Q: The target is an HNH endonuclease signature motif containing protein from Streptomyces: MSTLPARFWAKVAQEQPSGCWIWTAGLSPDGYGKFSSGGRYVRAHRLAYSTLIGPIPPGLHLDHLCRVRRCVNPAHLEPVTHRENILRGATLPAANAAKTHCPQGHAYDEANTHREPDGRRRCRICQRATKAASRARRRAARAAAA

The starting minibinder is: QEEEELEEIIPFVIDFAREVLEHSPVERARRAAKNTMEFLRQVAEEAKNSSWERRTKRIERQLKQRLRRKEAEEEEEEHEQ

In silico complex, binder last:
């Protein structure tokens, strides 16, 4: 069975309402969880991702969408280039993972965010196939307010 | 005792799968759903328990349904371009 061992789960605490899986054991100097496997230390979040989702593409870094380096929940991780990870950190506000990115993992920055009257956010990138309709609604809403 | 450990792990895996299906690209969602369903199938087999079998089957149906919905959403978006 390709699953994480019980001793891995013993070192995880579920945090609510964020949904983060907080690593409760040793950390590397850069703040990521360490897990001892086969006499070697591996990054806990990378092991969780490769086990529960799949292989991490060569050369890619796992960006923590939740901004919590101790989090090992693969749903809060996105493979990105090192350059992209640096740029995202500078342009994305810290928040719980579900609130900082859309269902597809795109950042809610000013250019990508449409706020509805009730305060909910919509991701413009995810609406690419319906993007003309979403852009028309946004323009119509702004034109109506003018 | 072994069933108690599974009881604690299963909610993590289900929540993870639901989050990926809701918030991730369809390709990642397919892989996560496949891995989650395989995990649940193995749990049901090892437990040899009708309660676990019913619970895991229900969850599998929900994951498959959600995945089909996500795939349809992706296809619809492609056709509107």
């Amino acid at each position: 069975m390709s699953t994480l061992p019980a001793r891995f789960w013993a070192k995880v605490a579920q945090e609510q309402p964020s949904g983060c899986w907080i690593w409760t054991a040793g950390l590397s100097p850069d703040g990521y969880g360490k897990f001892s496997s086969g006499g070697r230390y591996v990054r806990a979040h990378r092991l969780a991702y490769s086990t529960l989702i799949g292989p991490i593409p060569p050369g890619l870094h796992l960006d923590h969408l939740c901004r919590v380096r101790r989090c090992v929940n693969p749903a809060h991780l996105e493979p990105v280039t090192h350059r992209e990870n640096i740029l995202r950190g500078a342009t994305l506000p810290a928040a719980n993972a579900a609130k900082t990115h859309c269902p597809q993992g795109h950042a809610y920055d000013e250019a990508n965010t449409h706020r509805e009257p009730d305060g909910r956010r919509r991701c413009r990138i995810c609406q690419r196939a319906t993007k003309a309709a979403s852009r028309a609604r946004r323009r119509a809403a702004r034109a109506a307010a003018a | 005792q072994e069933e108690e450990e599974l009881e604690e792990i299963i909610p993590f895996v289900i929540d993870f799968a639901r989050e990926v299906l809701e918030h991730s690209p369809v390709e990642r969602a397919r892989r996560a759903a496949k891995n989650t369903m395989e995990f649940l199938r193995q749990v049901a087999e090892e437990a040899k328990n009708s309660s676990w079998e019913r619970r895991t089957k229900r969850i599998e149906r929900q994951l498959k349904q959600r995945l089909r919905r996500k795939e349809a959403e992706e296809e619809e978006e492609e056709h509107e371009q």

A: All structures and effects on binding discussed here are computed predictions, not measurements.

Q: F16, in the binder's first helix, rests against the target's W21, L52, I53, P74 and A75. Is F16L a good idea or a bad idea for binding?

A: A bad idea: predicted binding drops sharply, and the mutant cannot be placed on the target with confidence. Leucine is still hydrophobic, but it probably lacks the breadth to cover this nonpolar patch as the ring does.

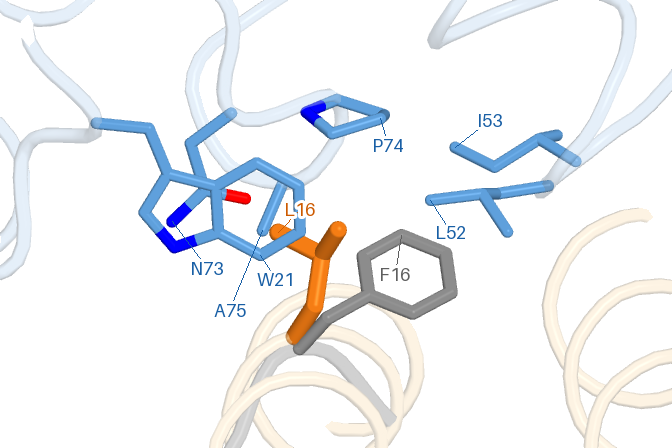
F16L on the parent's pose near target W21, L52, I53 and A75, with the old side chain gray, the new one orange and target residues blue. Here and below, any dashes link polar atoms that lie close in one sampled model; the text follows the consensus of the predictions, so the two can differ.

Q: The binder's S24 lies in a loop and makes no consistent contact with the target. Rank S24M against the parent.

A: The parent is predicted to bind more strongly, and the mutant has no reliable docking position. A long side chain may crowd the loop that joins the first two helices.

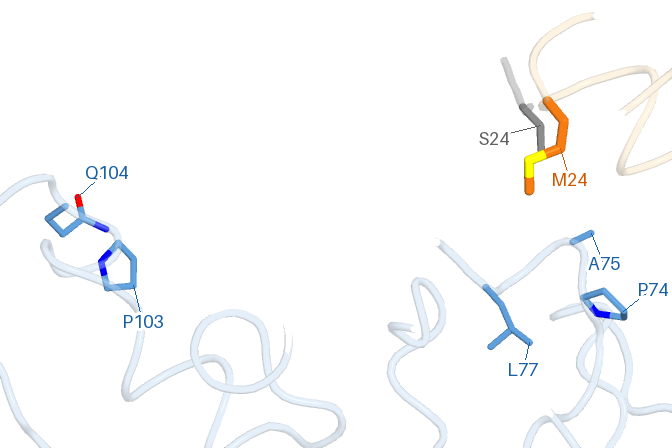
S24M with target P74, A75, L77, P103 and Q104.

Q: At the same loop position, is S24A better, worse or the same?

A: Better, by prediction, so it becomes the parent. Alanine makes no lasting contact either, and the binder's F39 loosens its hold on target T3. The contacts don't explain the gain, though a small nonpolar residue may suit the loop's shape.

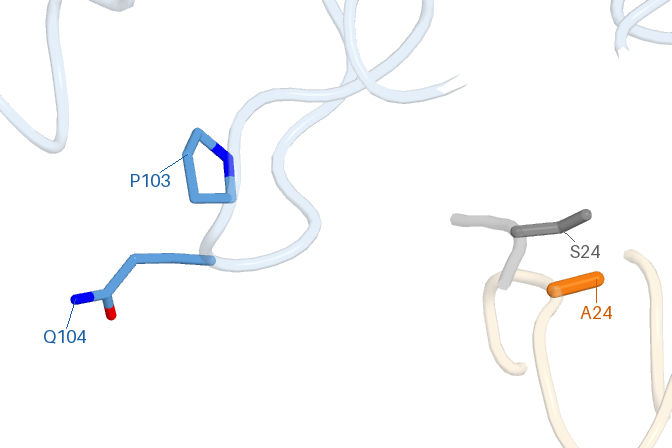
S24A with target P103 and Q104.

Q: F39, in the binder's second helix, now only grazes target M1 and T3. Is F39N a good idea?

A: No, modelled binding falls steeply, and no convincing complex forms. With so little direct contact to lose, the ring may matter for supporting the binder's own helices, which a small polar asparagine would do poorly.

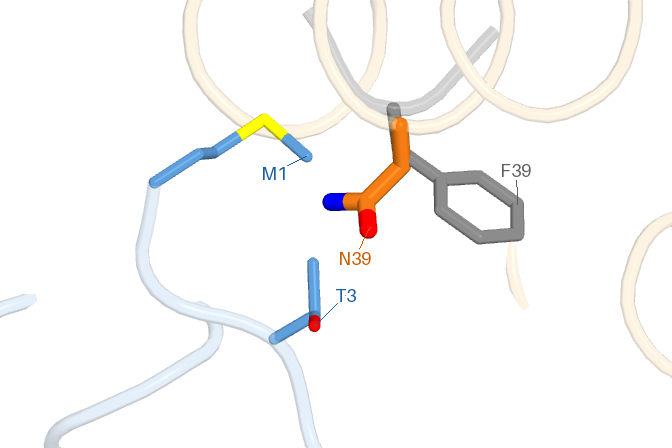
F39N on the parent's pose, with target M1 and T3.

Q: The binder's R28, also in the second helix, leans on target Y49 and I53. Which binds more strongly, R28V or the parent?

A: The parent, by a wide predicted margin. The mutant's placement is uncertain. Arginine has a long hydrocarbon stem that can lie against nonpolar groups, and valine is probably too short to replace it.

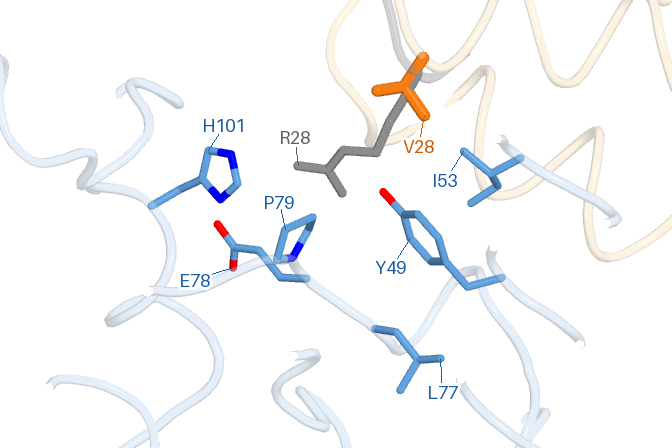
R28V on the parent's pose, with target Y49, I53 and P79.

Q: Back to the binder's F39 and its light touch on target M1 and T3. Is F39Y better, worse or the same?

A: Worse, in the prediction. Tyrosine settles against target T3 and L52, and the binder sits differently. Accommodating the added hydroxyl may pull the rest of the interface out of its preferred fit.

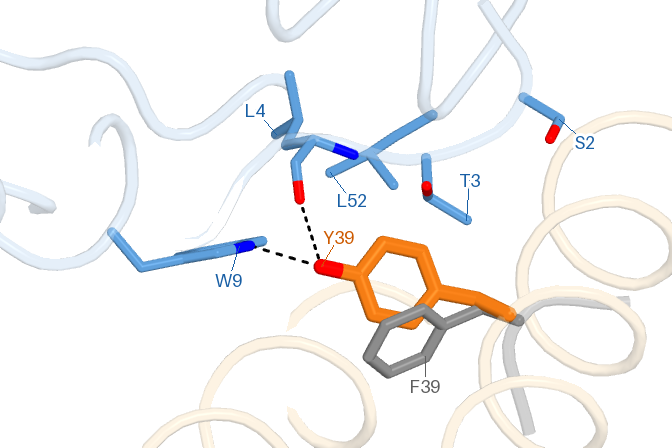
F39Y with the old binder laid onto the new pose, beside target T3, W9 and L52.

Q: Neither E8 nor H23, both in the binder's first helix, keeps any regular contact with the target. Is E8R+H23N a good idea or a bad one?

A: A good idea: predicted affinity rises, and both mutations carry forward. R8 hydrogen-bonds to the backbone of target W9 and V12, while N23 stays out of contact. The binder's F12 loses its contact with target W9, and its D15 loses a hydrogen bond to target Q14. Arginine can donate to backbone carbonyls where glutamate cannot, which is a plausible benefit, but neither mutation is tested alone.

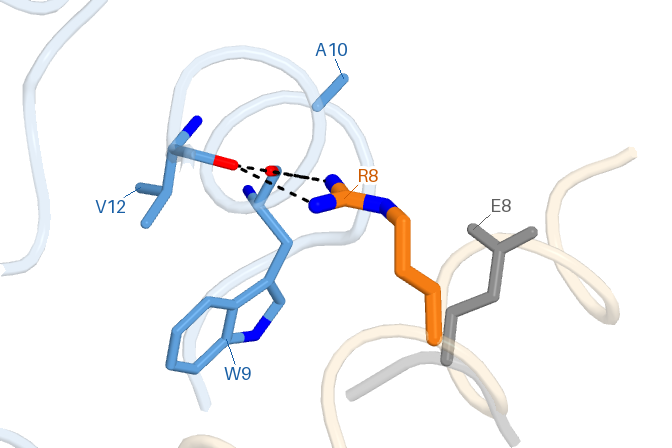
E8R with target W9, A10 and V12.

Q: The binder's E19, in the first helix, lies against target A75 and hydrogen-bonds to H76. Its A32, in the second, just brushes target L52 and I53. Rank E19V+A32F against the parent.

A: The parent is expected to bind far more strongly, and the mutant finds no dependable position. Valine cannot make the hydrogen bond, and phenylalanine may be too bulky for the gap. Either or both could be responsible.

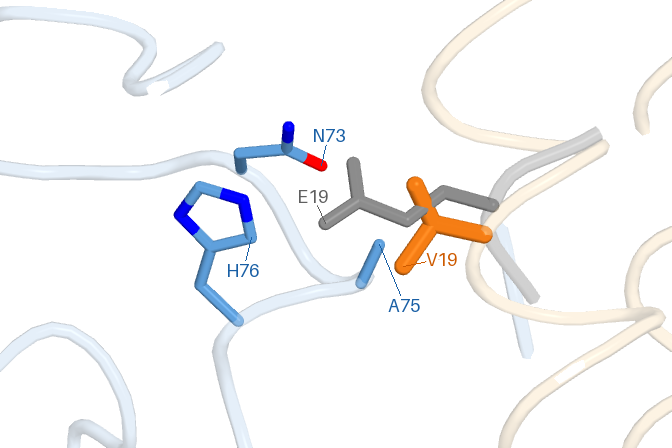
E19V on the parent's pose, with target N73, A75 and H76.

Q: The binder's E5, early in the first helix, touches target A10, and E19 has its contacts with target A75 and H76. Is E5L+E19Y better, worse or the same?

A: Much worse, as modelled. L5 spreads over target A6, W9 and A10, and the binder's N35 adds a hydrogen bond to the backbone of target T51. Y19 still meets A75 but has no bond to H76. That loss may outweigh the gains, although the two mutations cannot be judged separately.

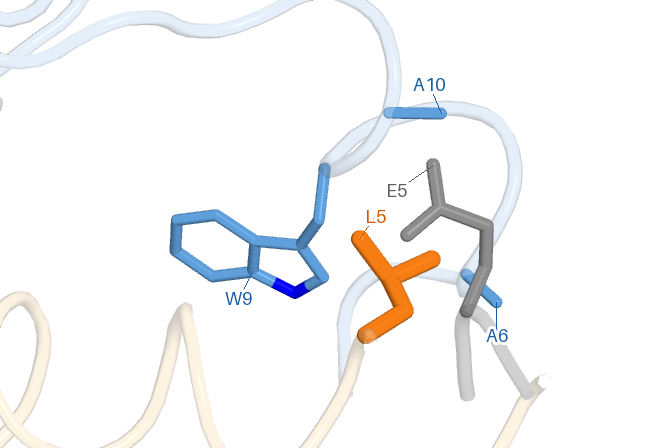
E5L with target A6, W9 and A10.

Q: In the present parent, the binder's F39 only skims target W9. Is F39Y a good idea on this background?

A: No, computed binding drops sharply. Y39 contacts target M1, T3 and L52 and hydrogen-bonds to W9, and the binder moves again. Its F12 and D15 recover their contacts with target W9 and Q14, while its N35 trades packing against target L52 for M1. On both backgrounds, tyrosine seems to gain local contacts at the expense of the overall fit.

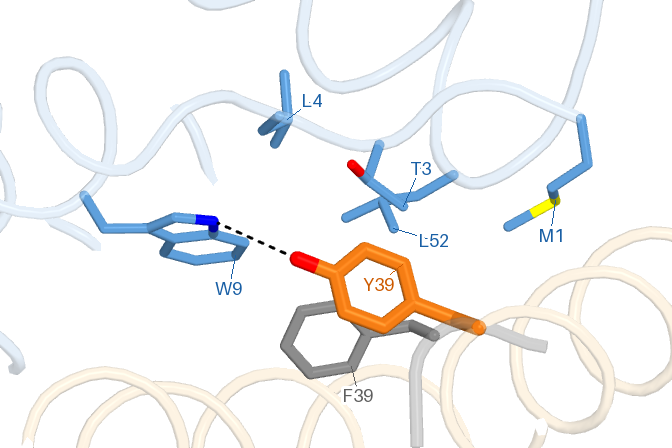
F39Y with target M1, T3, W9 and L52.

Q: D15, in the binder's first helix, makes only glancing contact with target Q14. How does D15Y rank against the parent?

A: The parent is far stronger in the prediction. Y15 rests on target G19, and the binder's F12 regains target W9. These contacts don't account for the drop, though a bulky ring may be awkward beside this target loop.

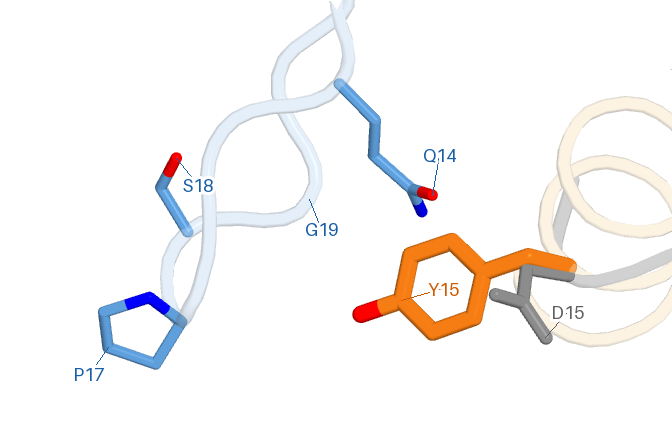
D15Y with target Q14, P17, S18 and G19.

Q: Q42, in the binder's second helix, lightly brushes target M1 and T3. Is Q42D better, worse or the same?

A: About the same for predicted binding, so the parent stays. Aspartate still grazes T3. This position is probably peripheral enough to accept a shorter, charged side chain.

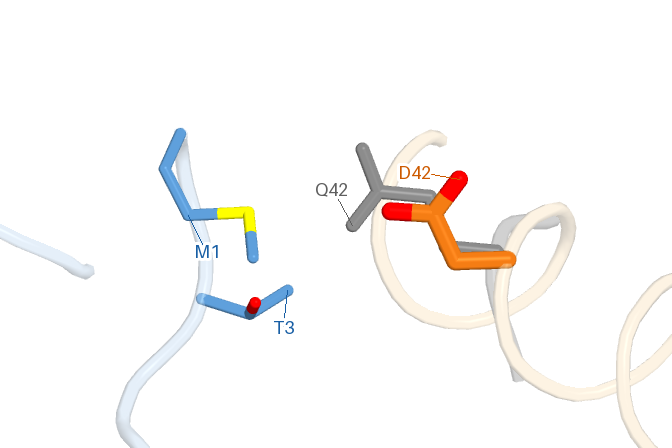
Q42D with target M1 and T3.

Q: The binder's N35, in the second helix, hydrogen-bonds to the backbone of target L52 and I53 and also nestles against L52. Good idea or bad idea: N35Y?

A: A bad idea, as predicted binding weakens. Tyrosine lies against target M1 and L52, but both hydrogen bonds disappear. The short amide apparently suits the exposed backbone at the end of this target helix better than a large ring does.

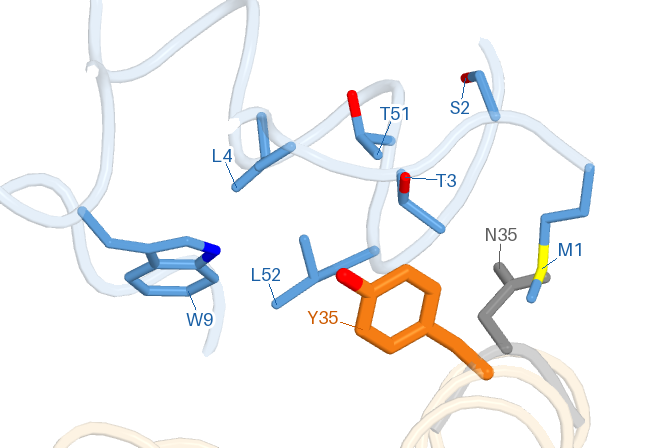
N35Y with target M1, W9, T51 and L52.

Q: V20, in the binder's first helix, sits against target A75. Which binds more strongly, V20A or the parent?

A: The parent, and the computed gap is large. The mutant has no trustworthy docked arrangement. Target A75 offers only a methyl group, so the binder probably needs valine's extra bulk to close the space between them.

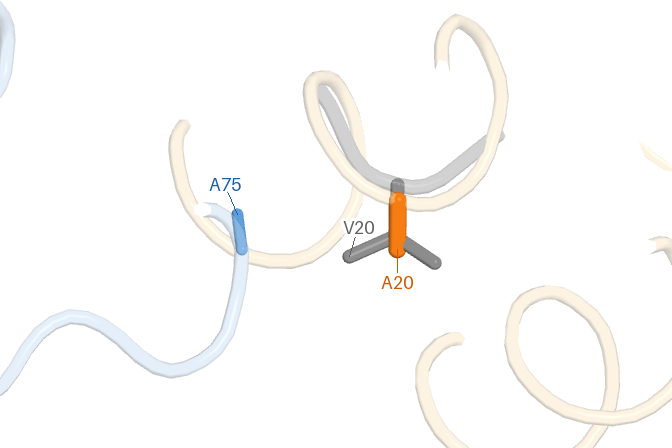
V20A on the parent's pose, with target A75.

Q: The binder's E19 still touches target A75 and hydrogen-bonds to H76. Is E19R alone better, worse or the same?

A: Far worse, by prediction. Arginine makes only faint contact with target H76 and A111, and the binder's N35 swaps its backbone bond to target I53 for one to T51. This single mutation suggests that the site prefers an acidic hydrogen-bond acceptor, which also fits both double mutants that replace E19.

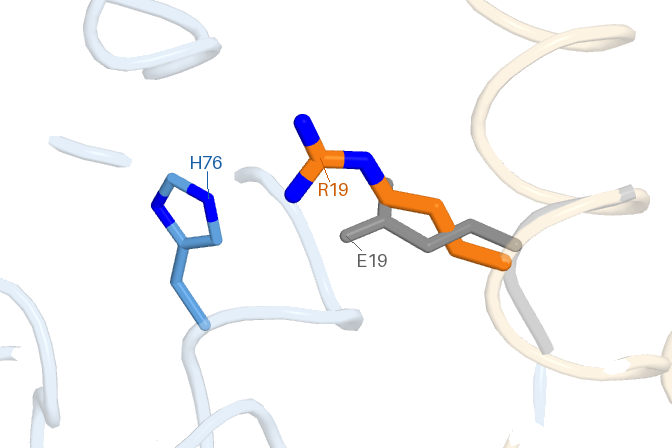
E19R with the old binder laid onto the new pose, beside target H76.

Q: The binder's R28 currently lies along target I53. Is R28K a good idea or a bad one?

A: Neither, really. Modelled binding holds steady, and the parent keeps arginine. Lysine preserves the I53 contact and hydrogen-bonds to the backbone of target P74 and L77, while the binder's F12 and D15 regain target W9 and Q14. These additions bring no clear benefit. Taken with valine's result, this suggests that a long, positively charged side chain is what counts.

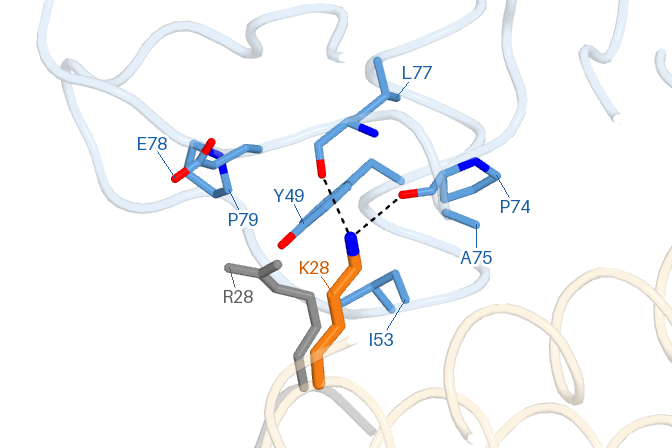
R28K with target I53, P74 and L77.

Q: The binder's F16 still covers target W21, L52, I53, P74 and A75. Rank F16V against the parent.

A: The parent is predicted to be much stronger, and the mutant's position is again unresolved. Valine is smaller even than leucine and less comfortable in a helix. Both results suggest that this patch needs the large aromatic ring.

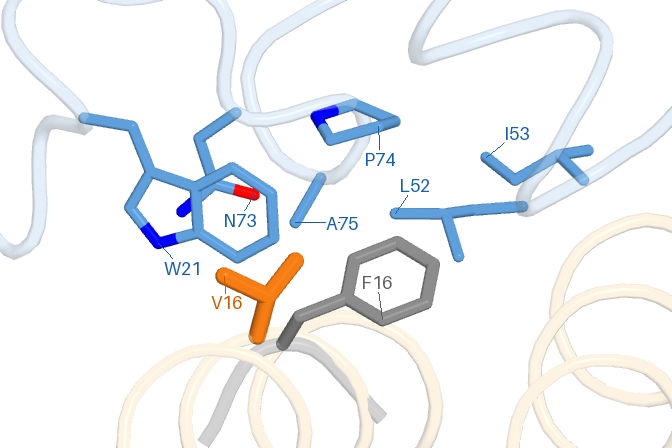
F16V on the parent's pose, with target W21, L52, I53, P74 and A75.

Q: F12, in the binder's first helix, contacts target V12, Q14 and W21. Is F12L better, worse or the same?

A: Better, according to the prediction, and it is kept. Leucine retains target Q14 and W21, gives up V12 and picks up W9. Its compact branched shape may fit between the two tryptophans more easily than a rigid ring.

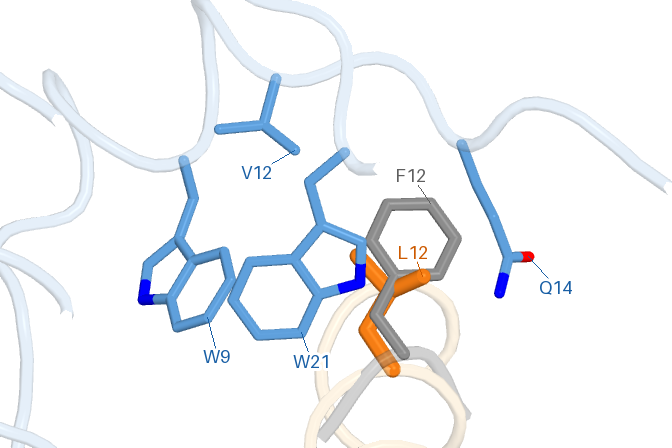
F12L with target W9, V12, Q14 and W21.

Q: Which design is best overall?

A: The one carrying E8R+F12L+H23N+S24A. It is predicted to bind far better than the starting design, with a confidently modelled interface.

Its sequence is: QEEEELERIIPLVIDFAREVLENAPVERARRAAKNTMEFLRQVAEEAKNSSWERRTKRIERQLKQRLRRKEAEEEEEEHEQ

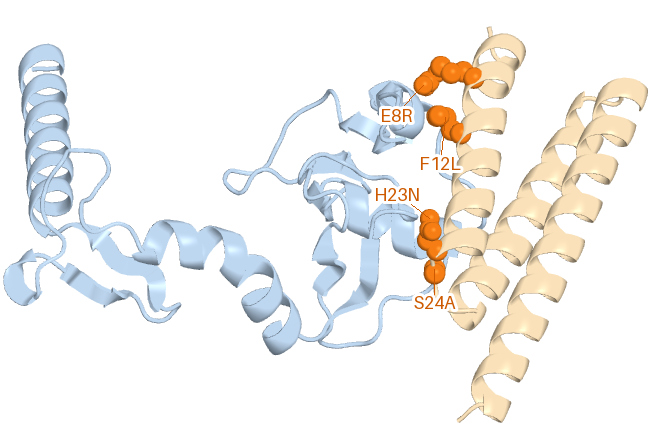
The final complex, with the target pale blue, the binder pale orange and the side chains that differ from the start as orange spheres.

Q: What does this target want from a binder?

A: The predictions favor a hydrophobic face on the binder's first helix. F16 covers the target's W21, L52, I53, P74 and A75, with V20 against target A75. The binder's I9, L12 and V13 gather around target W9. Leucine is preferred to phenylalanine at binder position 12, whereas position 16 favors the ring.

Polar groups flank that face. The binder's E19 bonds to target H76 and, in the final design, N73. Its R8 reaches the backbone of target W9 and V12, though the predicted gain belongs jointly to E8R+H23N.

On the binder's second helix, the predictions favor asparagine at 35 for the backbone of target L52 and I53, arginine or lysine at 28 against target I53, and phenylalanine at 39. Position 42 tolerates aspartate, and the loop prefers alanine at 24.

They disfavor shrinking binder positions 16, 20 or 28, reversing the charge at 19, and placing methionine at 24, asparagine at 39, or tyrosine at 15, 35 or 39, even where the tyrosine makes new contacts.